User: The target is the pyrimidine 5'-nucleotidase YjjG from Bacteroides sp. 214.

Target sequence: MTGLKDIKVISFDYGGTLDLPGTHWFKFLWELIQTNFIQDIPVSKEDFWEAYVYGEQQLERIVVPLDTGLLGILRCKCQYEIDYLAERKLLPDISEERKKQLVARFASWIAMSIQEGNNYKENVEVLSKLSKTYQVNIVSNYYGNLKAILDEAGFLPYITHVIDSTVVGIRKPDSGIWKLAIEASRCRPEEMLVVGDSMKNDILPAQSLGCITVWLTKETSKEYDGIVIESLFELLQMLNAI

Starting minibinder: SLEGAVKFFKKLAKEDEEAMKIVLAEKLERLKRRSGDGSLYKEFSRLYAEDPEGKKALAEYARNR

Reply: Every gain, loss or lack of change described here, like every structure, is computed rather than measured.

User: What do Gly4Lys and Ala19Val do to the binder?

Reply: Predicted binding is weaker. The replacements sit in helices 1 and 2 respectively, but neither this variant nor the start is placed reliably on the target, so contacts cannot explain the difference.

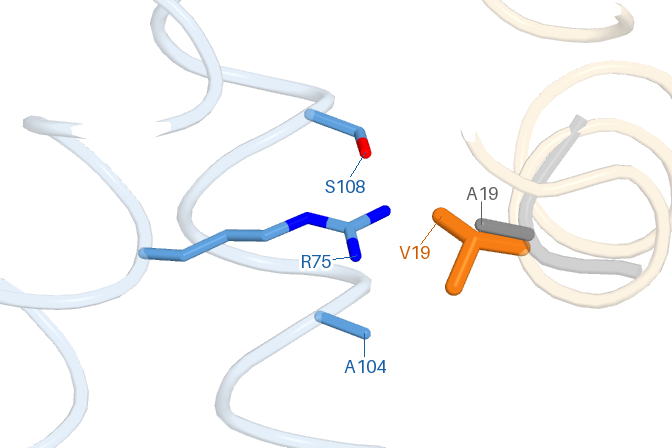
Ala19Val with target Arg75, Ala104 and Ser108; the old side chain is gray, the new one orange and target residues blue. Dashes in these pictures mark polar contacts in a single prediction; the text follows the consensus of the predictions, so the two can differ.

User: What about Phe8Tyr with Asp16Ile?

Reply: Predicted affinity decreases relative to the start. Helix 1 gains a hydroxyl and a loop loses a negative charge, still with no dependable pose to interpret.

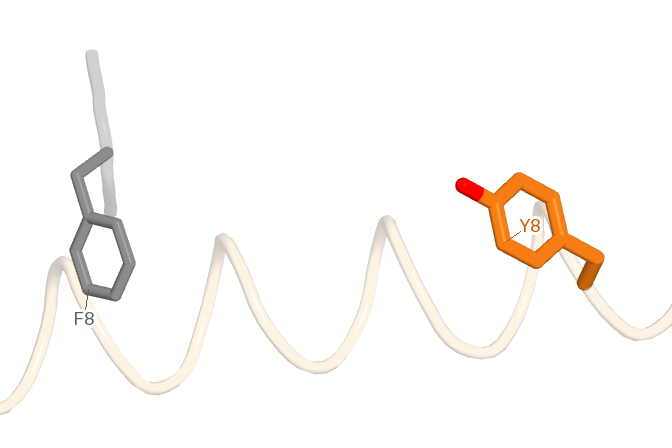
Phe8Tyr, with the old binder overlaid on the new pose and no target residue near enough to draw.

User: And Glu15Asp, Val23Trp and Lys27Tyr?

Reply: They give a predicted loss. An acid in helix 1 shortens and helix 2 gains two aromatic rings, but where the binder sits remains uncertain.

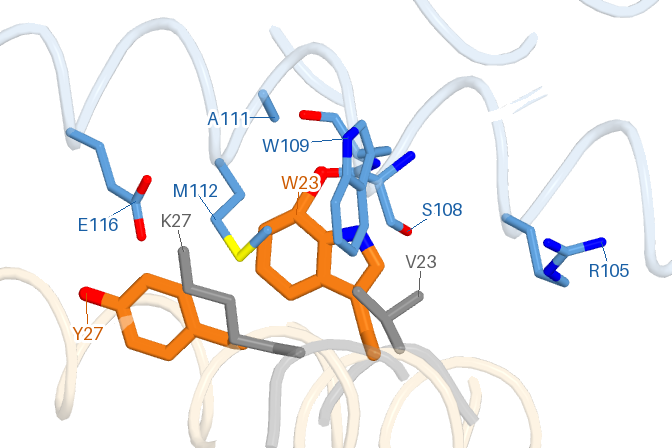
Val23Trp and Lys27Tyr with target Arg105, Trp109, Met112 and Glu116.

User: How do Phe9Val and Arg30Leu compare?

Reply: Predicted binding is essentially unchanged. Removing a ring from helix 1 and a charge from helix 2 leaves the pose unresolved, and the start remains the running best.

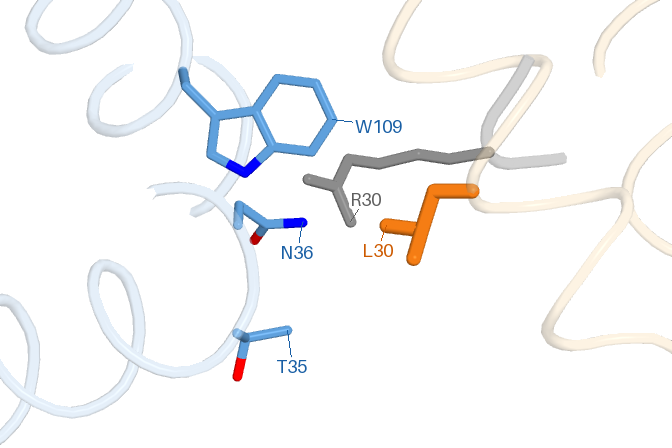
Arg30Leu with target Thr35, Asn36 and Trp109.

User: What happens with Ser1Leu and Ala19Ile?

Reply: Predicted affinity increases greatly, making this the running best. The binder now has a credible pose: Leu1, at its N-terminus, rests against target Glu116 and Gly117, while Ile19 in helix 2 meets target Gln101 and Ala104. The added nonpolar surface plausibly helps seat the binder along this helical stretch, though neither replacement can be credited alone.

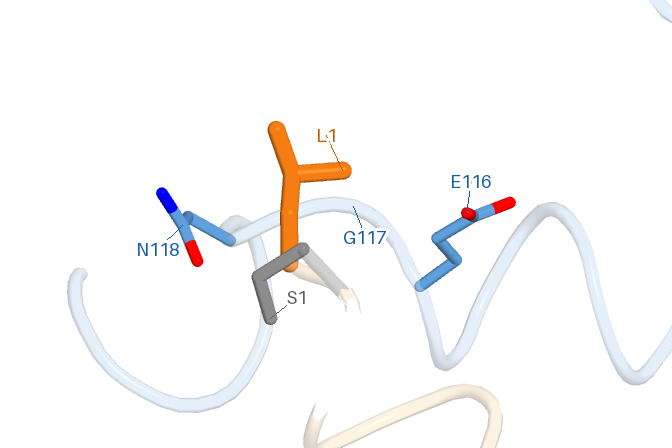
Ser1Leu with target Glu116, Gly117 and Asn118.

User: From there, what do Leu1Tyr and Ala5Gly do?

Reply: Predicted binding is much weaker. Binder Leu1 and Ala5 both touch target Glu116 in the running best, whereas the variant has no settled position. Glycine removes a contacting methyl group and may loosen helix 1, and tyrosine may fit poorly.

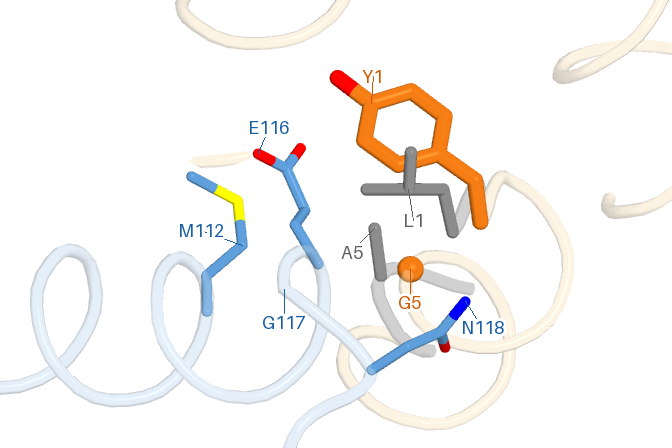
Leu1Tyr and Ala5Gly with target Met112, Glu116, Gly117 and Asn118.

User: What about Leu1Glu, Phe8Ile and Glu26His?

Reply: The predicted loss is large, and the pose becomes unreliable. In the running best, Phe8 in helix 1 lies against target Ser108, Ala111, Met112 and Gln115. Glu26 in helix 2 forms a salt bridge with target Arg105 and a hydrogen bond to Trp109. Both patches may suffer, and binder Glu1 could also repel target Glu116.

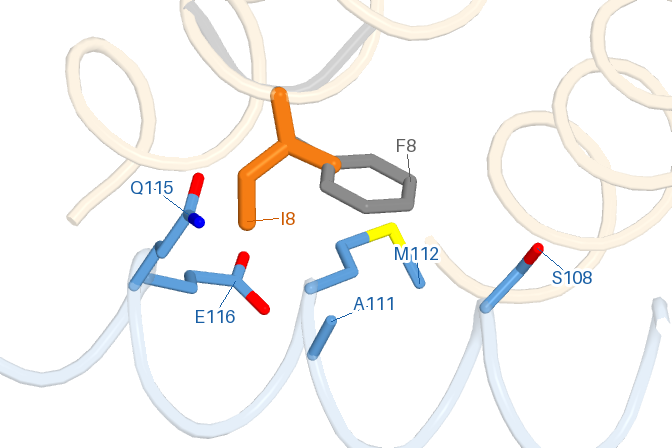
Phe8Ile overlaid on the earlier pose, with target Ser108, Ala111, Met112 and Gln115.

User: And Leu1Phe with Glu26Lys?

Reply: Predicted affinity decreases sharply, with no trustworthy placement. Lysine puts a positive charge where the binder's glutamate pairs with target Arg105. Repulsion is a reasonable inference, although the ring replacing Leu1 may contribute.

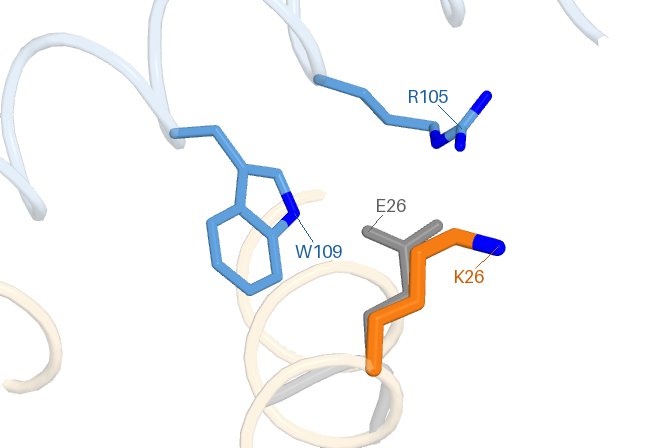
Glu26Lys overlaid on the earlier pose, with target Arg105 and Trp109.

User: How do Ala5Val, Phe8Asn and Arg30Gln fare?

Reply: They bring a large predicted loss and an uncertain pose. Small, polar asparagine probably cannot cover the target patch around Met112 as Phe8 does, and valine suits a helix less well than alanine. The binder also gives up Arg30, which hydrogen-bonds to target Asn36 and leans on Trp109.

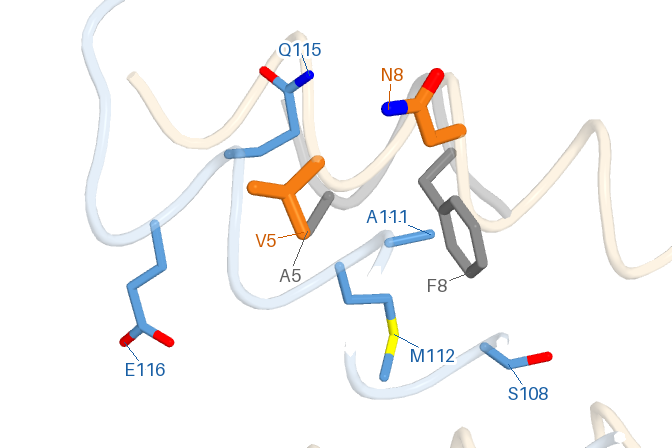
Phe8Asn and Ala5Val with target Ser108, Met112, Gln115 and Glu116.

User: What follows from Lys11Met and Asp16Pro?

Reply: Predicted binding is far weaker, without a clear pose. Methionine cannot keep the salt bridge from Lys11 in helix 1 to target Glu152. Binder Asp16 only grazes target Arg75, but proline could distort its loop.

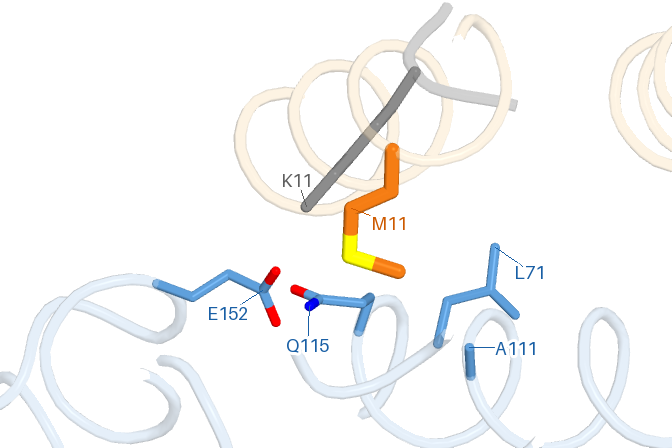
Lys11Met with target Leu71, Ala111, Gln115 and Glu152.

User: What about Glu15Met and Ile19Phe?

Reply: Predicted affinity decreases steeply, and the placement is doubtful. Binder Glu15 has little contact with target Leu71, while Ile19 sits against target Gln101 and Ala104. A rigid ring may be too bulky there, though the two effects are not separated.

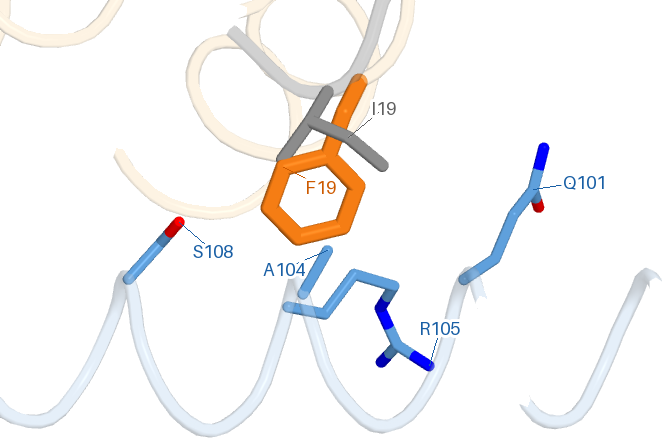
Ile19Phe overlaid on the earlier pose, with target Gln101, Ala104, Arg105 and Ser108.

User: And Leu12Tyr with Glu18Ala?

Reply: A large predicted loss results, leaving no reliable pose. Leu12 in helix 1 just brushes target Leu71 and Ser108, yet tyrosine might crowd that space. Alanine in helix 2 also removes Glu18's hydrogen bond to target Gln101.

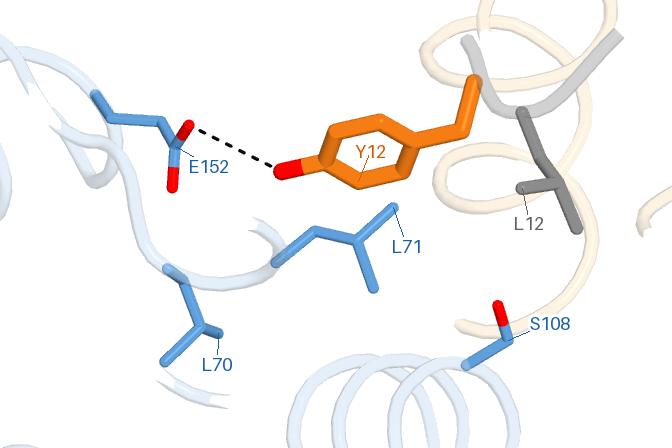
Leu12Tyr with target Leu70, Leu71, Ser108 and Glu152.

User: What do Val23Phe and Glu26Leu do?

Reply: They make predicted binding much weaker and the pose uncertain. Binder Val23 nestles among target Arg105, Ser108 and Trp109, where phenylalanine may not fit. Leucine can form neither Glu26's salt bridge nor its hydrogen bond on that same patch.

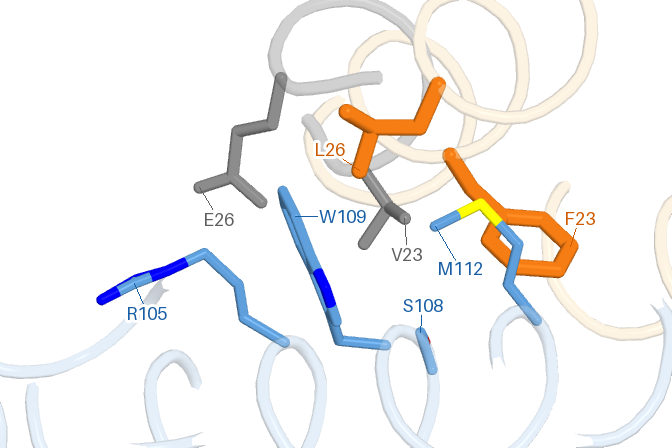
Val23Phe and Glu26Leu with target Arg105, Ser108, Trp109 and Met112.

User: How about Ala5Gly with Phe8Ile?

Reply: Predicted affinity decreases greatly, and the binder cannot be placed with confidence. Both replacements shrink side chains on helix 1 that meet the target, Ala5 at target Glu116 and Phe8 around target Met112. Lost packing is the likely cause, but their shares are unknown.

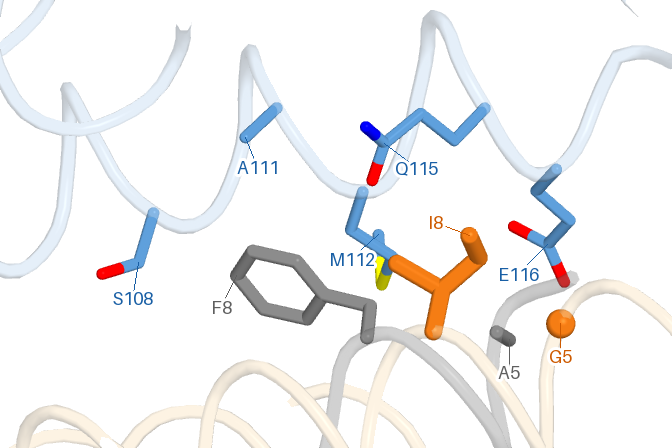
Phe8Ile and Ala5Gly with target Ser108, Ala111, Met112 and Glu116.

User: What happens with Ile22Thr and Arg30Glu?

Reply: The predicted gain is large, and this variant becomes the running best. In helix 2, Thr22 touches target Arg105 as isoleucine does. Glu30 stays against target Trp109 but lacks arginine's hydrogen bond to Asn36, while binder Arg34 gains a salt bridge with target Glu116. Glu30 might help orient Arg34, one helical turn away, but neither replacement is tested alone.

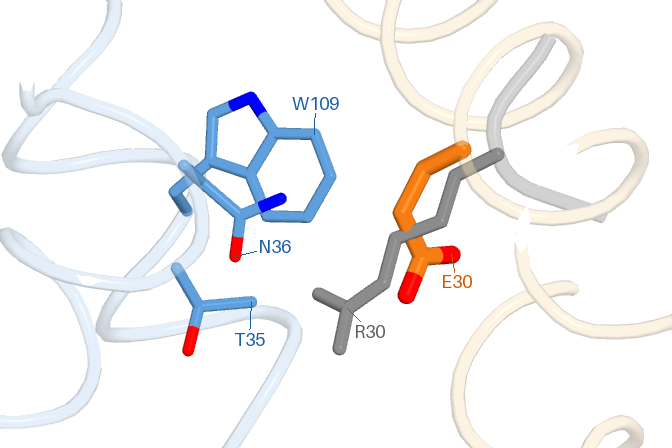
Arg30Glu with target Thr35, Asn36 and Trp109.

User: And Leu1Ser, Thr22Ile and Asp51Ser?

Reply: Predicted binding is stronger, so all three carry into the running best. Leu1, by now resting on target Asn118, gives way to a serine whose backbone hydrogen-bonds to that of target Glu116. Restored Ile22 reaches target Gln101 as well as Arg105, which may improve packing. Binder position 51, in a loop, has no persistent target contact before or after, so contacts explain no role for it.

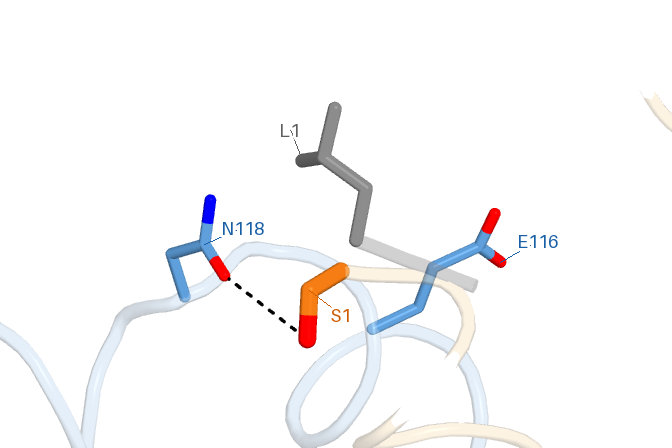
Leu1Ser with target Glu116 and Asn118.

User: What about Ser1Thr and Ile19Tyr?

Reply: They cause a large predicted loss, with no dependable pose. Threonine could in principle keep Ser1's backbone hydrogen bond, which suggests, without proving, that tyrosine is too large where Ile19 meets target Ala104.

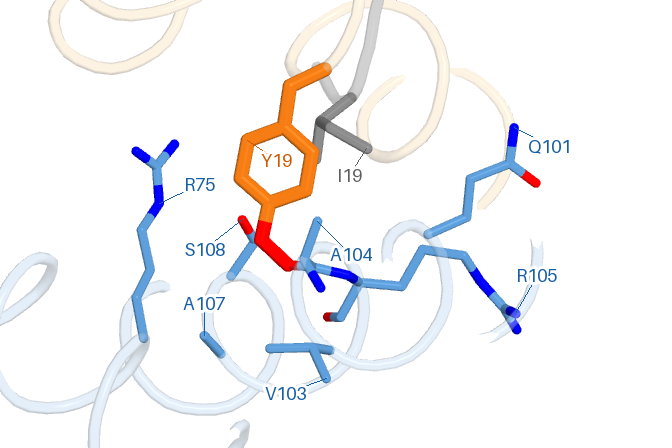
Ile19Tyr with target Arg75, Gln101, Ala104 and Ser108.

User: Which design is best overall, and what does this target want?

Reply: The best carries Ala19Ile, Arg30Glu and Asp51Ser relative to the start, with far stronger predicted binding and a confidently modelled interface.

Its sequence is: SLEGAVKFFKKLAKEDEEIMKIVLAEKLEELKRRSGDGSLYKEFSRLYAESPEGKKALAEYARNR

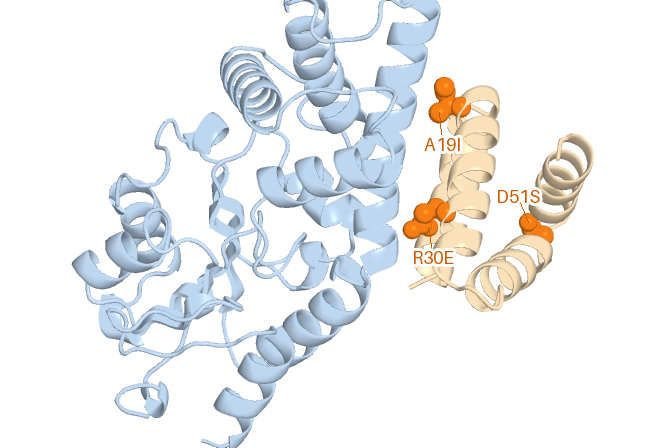
The final complex, with the target pale blue, the binder pale orange and side chains differing from the start as orange spheres.

The predictions favor nonpolar side chains along the target's helical face from Gln101 to Glu116. On binder helix 1, that means aromatic Phe8 and Phe9 against target Met112, and small Ala5 beside target Glu116. On helix 2, it means branched aliphatic residues: Ile19 on target Ala104, Ile22 on Gln101 and Arg105, and Val23 among Arg105, Ser108, Trp109 and Met112.

Around that core, they favor complementary charges. Binder Glu26 pairs with target Arg105 and hydrogen-bonds to Trp109, which binder Glu30 also touches. Binder Lys11 pairs with target Glu152, Asp16 with target Arg75, and Lys27 and Arg34 with target Glu116. Binder position 1 can bond through its backbone and needs no large side chain.

The predictions disfavor aromatic rings at binder positions 19 and 23, and giving up Ala5, the ring at 8 or the acid at 26. Each of those replacements comes alongside others, so these cautions are inferences from recurring patterns.